# Fitting a nanobody to a DUF86 protein

The target is a DUF86 domain-containing protein from Planctomycetota.

Target sequence: MRRDPDRDDGAYLWDMLRHAEELVRIAGSRTIEDLKSDRIFRLAVERLIEIIGEASRSVGDETRRRHANIQWRAIEAQRHVLAHEYGDIDVHKIWRVVTTHVPELIEQLRPIVPDPPPDPLPEE

Starting nanobody, numbered sequentially along the chain: EVQLQASGGGLVQAGGSLRLSCAASGSNFIVFAMAWYRQSPGKERELVAKSAFGRIEYADSVKGRFTISNDAAKNTVDLQMNSLKPEDTAVYYCNAAYYYTTPDYVERREVWGQGTQVTVSS

Here is the predicted structure of the unmutated complex.
């Protein structure tokens, strides 16, 4: 009912951009060693990656076709770097998301997200 | 504020090799692209090699002879230059694109290094 595909997708795109920029913002004075040693920072990074992927999954197929230069499946799959088996965390894969993939996503989203921001997203 | 420090230039005979290095330093930033450009006297500055978003691009004139490598953890980019020719003589400039960060915002910025002379003699 509150899901107008054209308006809702714009809000999801804006939400993706906002959280991607937040991820870059909190990482701006940090290093890969901080992912190893600072649990609060690492949990924040992990949660932001998950939020970006969740918003990406909510974007409709027509919007994805319109913006096919964005690698929608790769964005959704980024949370797989957070997979933990036997307590193993690959900080190098997470840091690559932070320093390479999220910056690429920001550059792809900026030209298509309205300015000012769209209407707020419905809460999950 | 981000600064680029480049090193490794000099004089070398044709056929020789040089390695250029560039490091980004400062606070509150994330580098997402680093590149080497060069400028010969009387010519416009041209792209030599670029590393952006995990992808590498070379000018046609240097493919197979030059190799760019970057270390995102250290914010460094190196240019290994082999089989140098007198035509490679130029001032080489490091360039970086980065996000400047504050608690409130992220801003895309670009910065240039001072340049380093590479001279290839016959």
């Amino acid at each position: 009912m509150r899901r107008d595909p054209d308006r809702d997708d714009g809000a999801y795109l804006w939400d993706m951009l906002r959280h991607a920029e937040e991820l870059v913002r909190i990482a701006g004075s940090r290093t890969i060693e901080d992912l190893k040693s600072d649990r609060i920072f690492r949990l924040a990074v992990e949660r932001l990656i998950e939020i970006i992927g969740e918003a990406s999954r909510s974007v409709g197929d027509e919007t994805r076709r319109r913006h096919a230069n964005i690698q929608w499946r790769a964005i959704e799959a980024q949370r797989h770097v957070l997979a933990h088996e036997y307590g193993d965390i690959d900080v190098h894969k997470i840091w690559r998301v932070v320093t390479t993939h999220v910056p690429e996503l920001i550059e792809q989203l900026r030209p298509i997200v309205p300015d000012p921001p769209p209407d707020p997203l419905p809460e999950e | 504020e981000v600064q680029l420090q480049a090193s490794g230039g000099g004089l070398v005979q044709a056929g020789g090799s040089l390695r250029l290095s560039c490091a980004a330093s400062g606070s509150n930033f994330i580098v997402f692209a680093m590149a080497w450009y060069r400028q010969s006297p009387g010519k416009e500055r041209e792209l030599v090699a670029k590393s952006a978003f995990g992808r590498i691009e070379y000018a046609d004139s240097v493919k197979g002879r030059f190799t760019i490598s970057n270390d995102a953890a250290k914010n460094t980019v190196d240019l290994q230059m082999n089989s140098l020719k007198p035509e490679d003589t130029a001032v080489y400039y490091c360039n970086a694109a980065y996000y400047y960060t504050t608690p409130d915002y992220v801003e895309r910025r670009e910065v240039w290094g001072q340049g380093t002379q590479v001279t290839v003699s016959s």

However plausible they look, the structures and binding effects described here are computed predictions, not measurements.

## The binder's loops and the target's helices

What happens when the starting nanobody, our first working design, receives F29Y+F53L+Y105F? Predicted affinity is far lower. Originally, binder Phe53 in CDR2 rests against target Pro103, Glu104 and Glu107, while binder Phe29 makes a backbone hydrogen bond and binder Tyr105 only grazes the target. The variant has no reliable bound structure. Leucine may cover that helical surface less well than a ring, but the mutations cannot be judged separately.

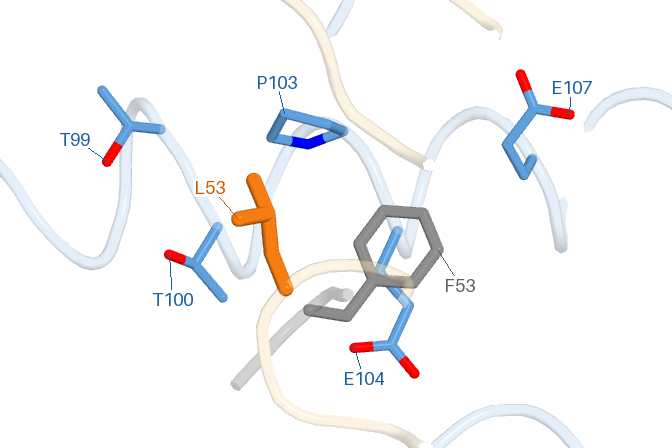
F53L beside target Pro103, Glu104 and Glu107, with the old side chain gray, the new one orange and target residues blue. Each close-up shows one of several predicted models, with close polar atoms joined by dashes; some don't hold up in repeat predictions, and the text doesn't count them.

How does S27N+Y99R+P103E fare? The calculation strongly disfavors it. In CDR3 of the working design, Tyr99 lies against target Val24, Pro103 and Ile106 and hydrogen-bonds to target Glu107, while the backbone of binder Pro103 bonds to target Arg25. Binder Ser27 is peripheral. No dependable arrangement emerges for the variant. Arginine may suit the hydrophobic patch poorly, and losing proline may loosen the loop.

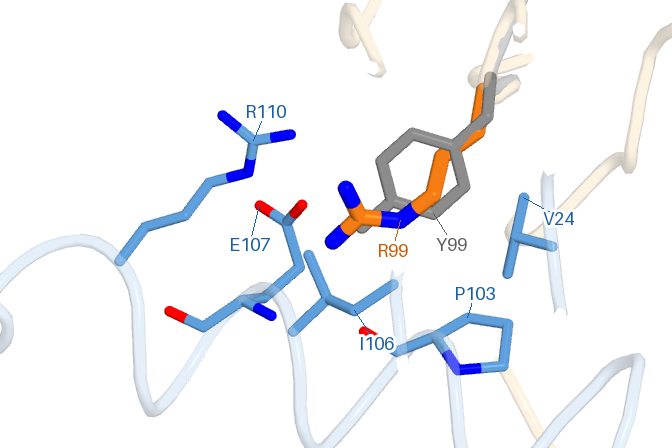
Y99R, laid onto the earlier pose, near target Val24, Pro103, Ile106 and Glu107.

What about F32H+F53L+R55Y? This trial also gives much lower predicted affinity. Binder Phe32 in CDR1 and Phe53 both cover target Pro103, and binder Arg55 forms a salt bridge with target Glu104. The mutations reduce hydrophobic cover and remove the charge. Either could explain why the variant's placement becomes uncertain.

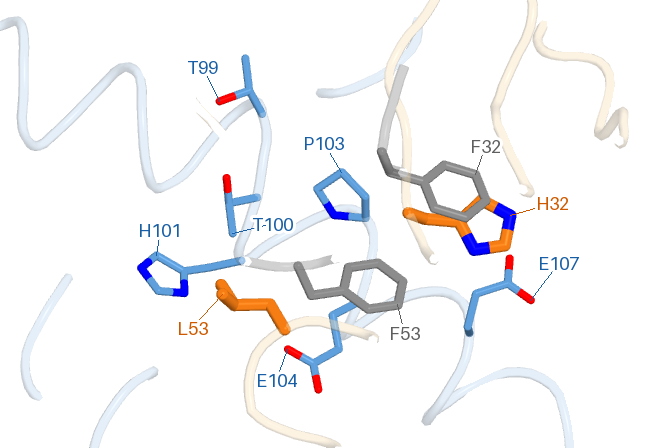
F53L and F32H near target Pro103, Glu104 and Glu107.

What does R55P do alone? It is heavily disfavored by the calculation. Proline cannot replace arginine's salt bridge to target Glu104, and no convincing complex is found. Lost charge pairing is a likely cause, although proline could also distort CDR2.

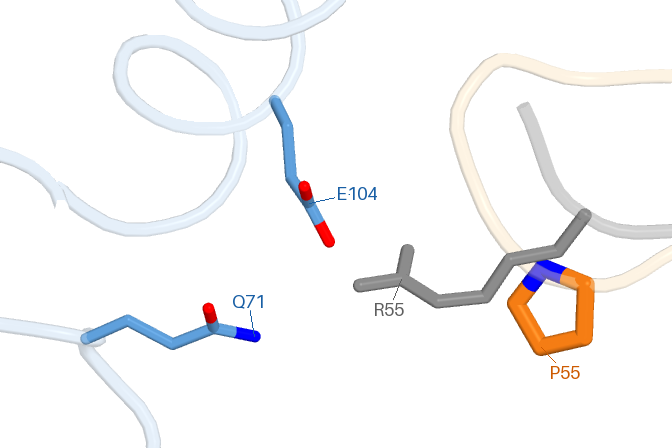
R55P, laid onto the earlier pose, with target Gln71 and Glu104.

And F53N alone? Predicted affinity falls sharply. A small polar amide replaces the ring that spans target Pro103, Glu104 and Glu107, and the binder can no longer be placed reliably. This suggests that the patch needs broad nonpolar cover; even glutamates have carbon stems on which a ring can lie.

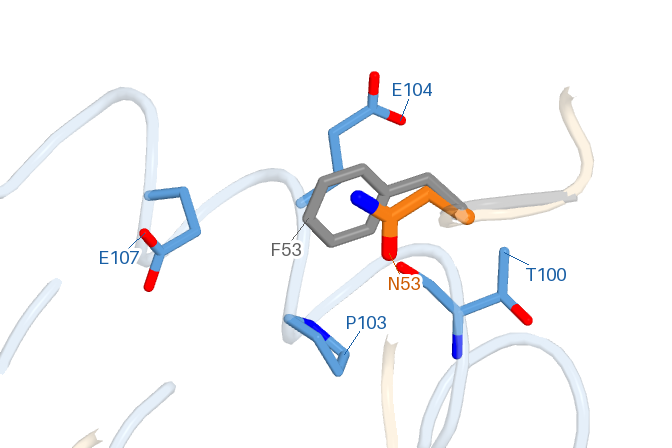
F53N, laid onto the earlier pose, beside target Pro103, Glu104 and Glu107.

What follows from A97K+T101S+D104T, all in CDR3? The set is strongly disfavored by the calculation. Binder Thr101 nestles against target Val24, Arg25 and Gly28, whereas binder Asp104 merely brushes that arginine and binder Ala97 has no lasting contact. Serine gives up a methyl group and the other mutations change the loop's charge, but without a trustworthy structure the cause stays open.

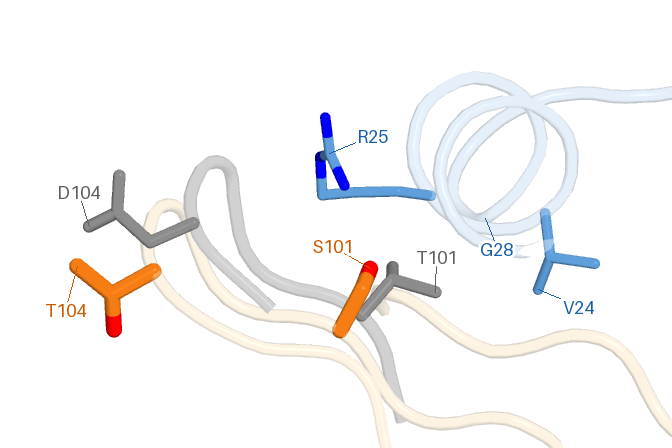
T101S and D104T, laid onto the earlier pose, near target Val24, Arg25 and Gly28.

Suppose the only mutation is T101A: what then? Predicted affinity is again far lower. Alanine offers less bulk against target Val24, Arg25 and Gly28, and the modelled complex becomes ill-defined. With the rest of the binder as it stands, threonine's packing seems to matter.

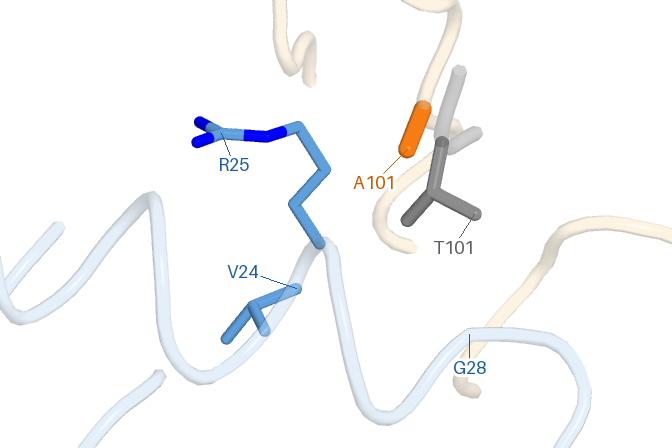
T101A, laid onto the earlier pose, facing target Val24, Arg25 and Gly28.

Where does S27G+G54L+V106T lead? The calculation disfavors it by a wide margin. Binder Val106 sits against target Glu21, Val24 and Arg25, while binder Ser27 and Gly54 scarcely reach the target. Threonine adds polarity to a packing site, and leucine might strain CDR2 where glycine is accommodating. Both explanations are tentative, since the new contacts cannot be established.

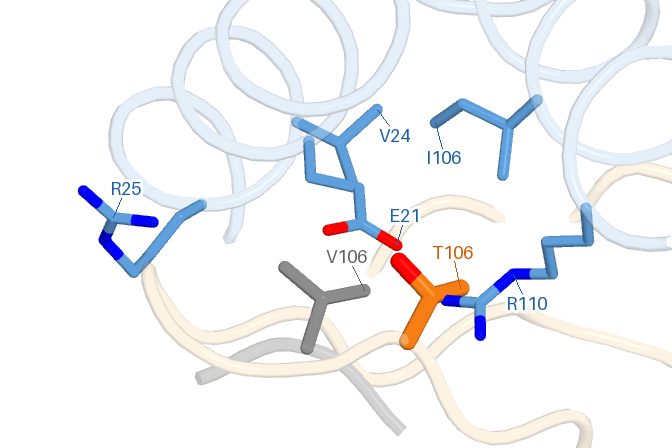
V106T, laid onto the earlier pose, near target Glu21, Val24 and Arg25.

## CDR1 and its neighbours

How does the working design respond to N28G+R55S+Y105R? Its predicted affinity drops steeply. Binder Asn28 makes backbone hydrogen bonds with target Gly28 and Ser29, and glycine could make that stretch too flexible. Serine at binder position 55 forfeits the salt bridge to target Glu104, while position 105 lies at the fringe. The variant has no clear binding mode, like the earlier ones lacking binder Arg55.

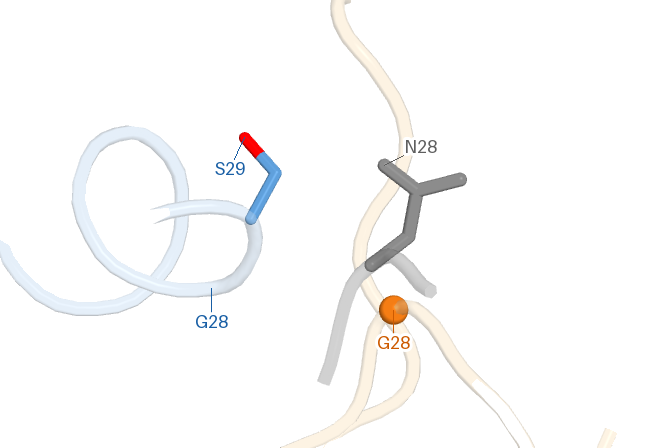
The binder's N28G mutation beside target Gly28 and Ser29.

What does an added hydroxyl, F32Y, do? It is strongly disfavored by the calculation, so the working design is still the starting sequence. Binder Phe32 leans on target Pro103, but the tyrosine variant yields no credible arrangement. Perhaps the hydroxyl lacks room or a hydrogen-bonding partner there.

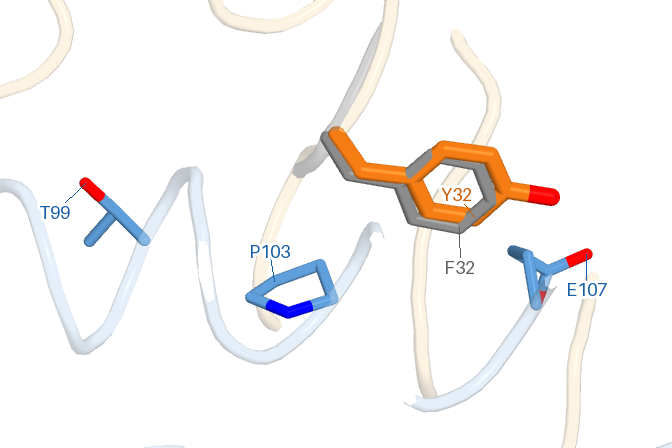
F32Y, laid onto the earlier pose, near target Thr99, Pro103 and Glu107.

What about F29S, in the same loop? Predicted affinity is higher, and this becomes the working design. Binder residue 29 hydrogen-bonds to target Gly28 both before and after, backbone to backbone, so the bond needs no ring. That unchanged contact does not explain the gain, though a small polar side chain may be more comfortable where the ring has no target surface to cover.

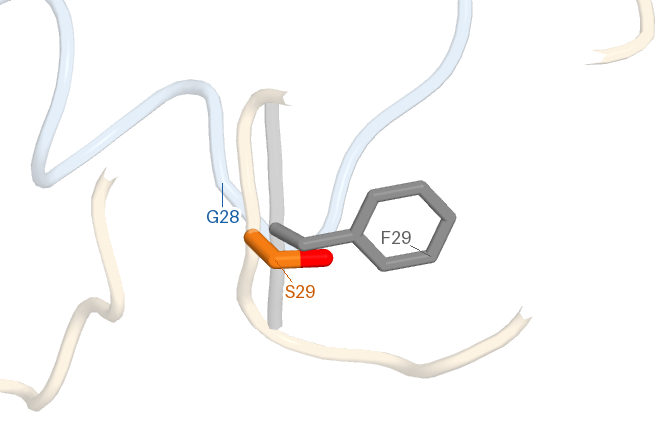
F29S beside target Gly28.

## CDR3 and the surrounding interface

What comes of a longer side chain, V106M? Predicted affinity is about the same, and the mutation is not kept. In the current working design, Val106 rests only on target Glu21; methionine also reaches target Val24, Arg25 and Ile106. Elsewhere, however, binder Phe32 loses a contact with target Glu107, which may offset the broader packing.

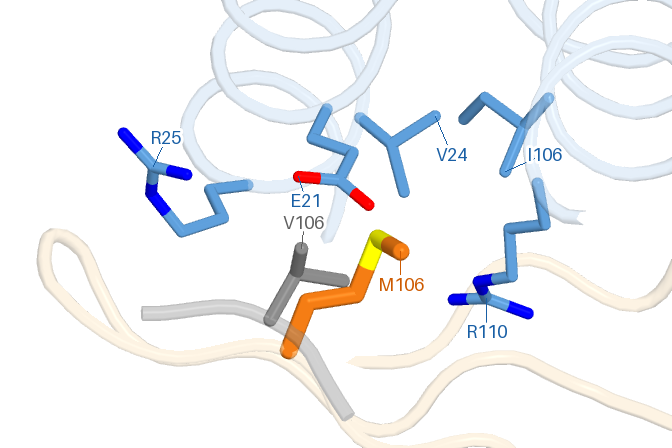
V106M among target Glu21, Val24, Arg25 and Ile106.

How does A33S+A97L+Y105M compare? The calculation favors it, and all three mutations enter the working design. Binder positions 33 and 97 make no persistent target contact before or after, and binder Met105 skims target Arg25 just as tyrosine does. The contacts offer no explanation; an effect on the loops' own shape is possible.

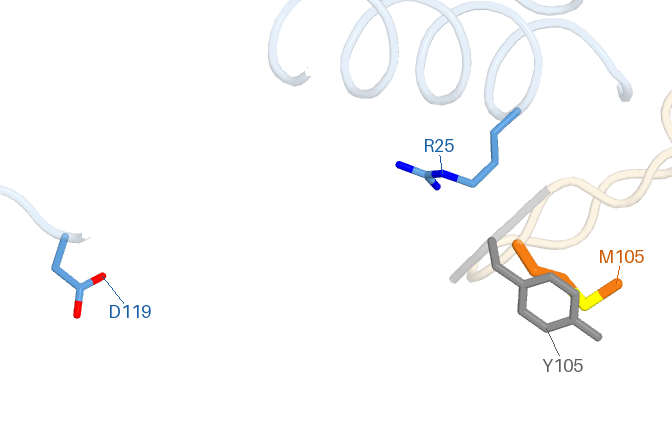
Y105M with target Arg25 and Asp119.

What is the effect of S27R+I30T+R108E? Predicted affinity is much lower, and the set is dropped. Binder Ile30 fits against target Val24, Ala27, Gly28 and Thr99, and binder Arg108 forms a salt bridge with target Glu107. Threonine shrinks the hydrophobic contact surface, and glutamate would put like charges together. Either seems a likelier cause than the peripheral binder position 27, but the variant cannot be positioned with confidence.

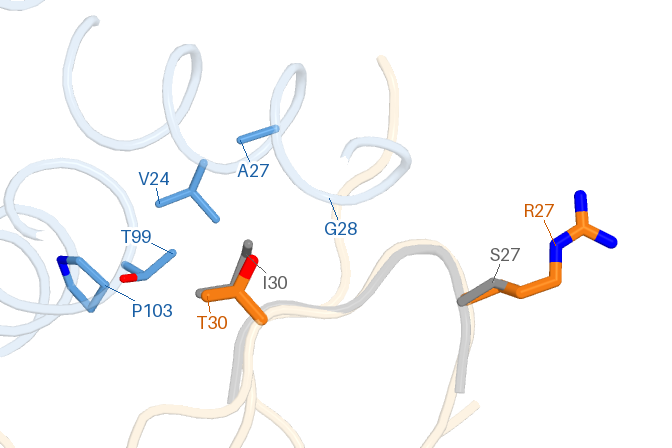
I30T and S27R, laid onto the earlier pose, near target Val24, Ala27, Gly28 and Thr99.

And what of Y100R+T101A+V106M? This trial is favored by the calculation and supplies the new working design. Binder Ala101 keeps the contact with target Val24 but gives up target Arg25 and Gly28. Binder Met106 spreads over target Glu21, Val24, Arg25 and Ile106, whereas valine in the preceding design meets only Arg25. Binder position 100 makes no stable contact either way.

Recall that, in earlier backgrounds, T101A alone is strongly disfavored and V106M alone is neutral. Methionine may replace the packing that alanine surrenders, but Y100R or the mutations already adopted could also contribute.

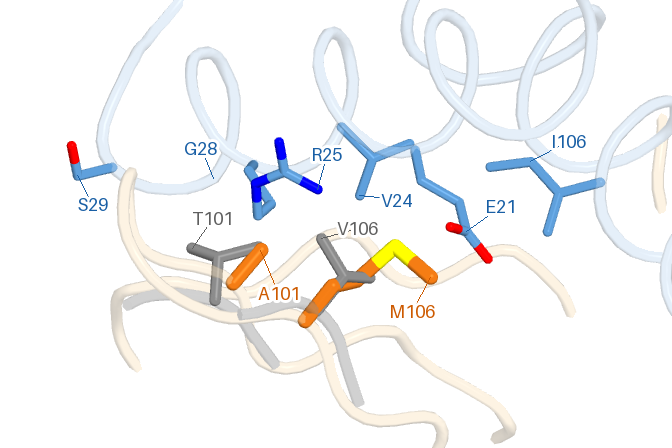
V106M and T101A near target Glu21, Val24, Arg25 and Ile106.

How does this background take F53N+R55Y+D104Y? Predicted affinity is far lower, and the working design stays as it is. The mutations remove the ring over target Pro103 and the charge paired with target Glu104, besides altering a glancing contact with target Arg25. No well-defined complex results, consistent with the single mutations in CDR2.

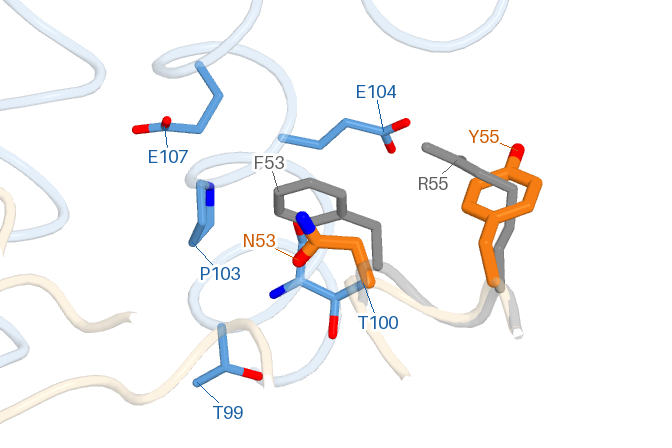
F53N and R55Y, laid onto the earlier pose, beside target Pro103, Glu104 and Glu107.

## The interface as a whole

The best design overall carries F29S+A33S+A97L+Y100R+T101A+Y105M+V106M. Its interface is confidently modelled, and its predicted affinity is far higher than at the start.

Final sequence: EVQLQASGGGLVQAGGSLRLSCAASGSNSIVFSMAWYRQSPGKERELVAKSAFGRIEYADSVKGRFTISNDAAKNTVDLQMNSLKPEDTAVYYCNALYYRATPDMMERREVWGQGTQVTVSS

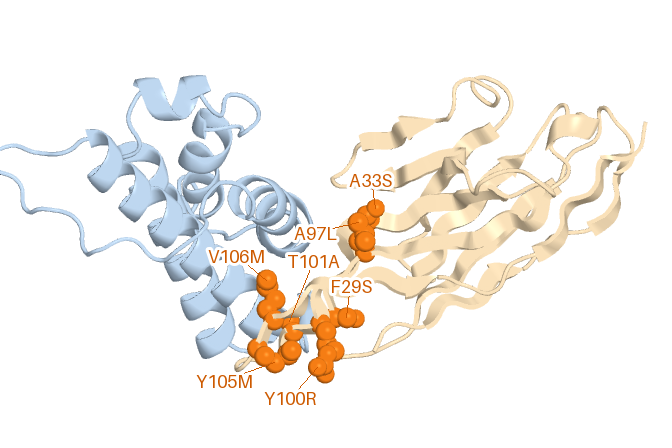
The whole final complex, with the target pale blue, the binder pale orange and side chains that differ from the start as orange spheres.

So what does this target want? The predictions favor nonpolar cover on its helices: binder Phe32 and Phe53 over target Pro103, and binder Ile30 and Tyr99 around target Val24, with the tyrosine also hydrogen-bonding to target Glu107. They favor positive partners for its acids, with binder Arg55 at target Glu104 and binder Arg108 at target Glu107, despite the nearby positive charge of target Arg110. Single mutations support the roles of binder positions 32, 53 and 55; the case for 30, 99 and 108 rests on contacts and combined mutations.

Binder Ser29 and Pro103 supply backbone hydrogen bonds, and a small polar side chain is favored at 29. A long, flexible methionine at binder position 106 is favored in combination with Ala101 and Arg100. The predictions argue against making the packing phenylalanines more polar, removing the salt-bridging arginines, or trimming binder Thr101 in isolation.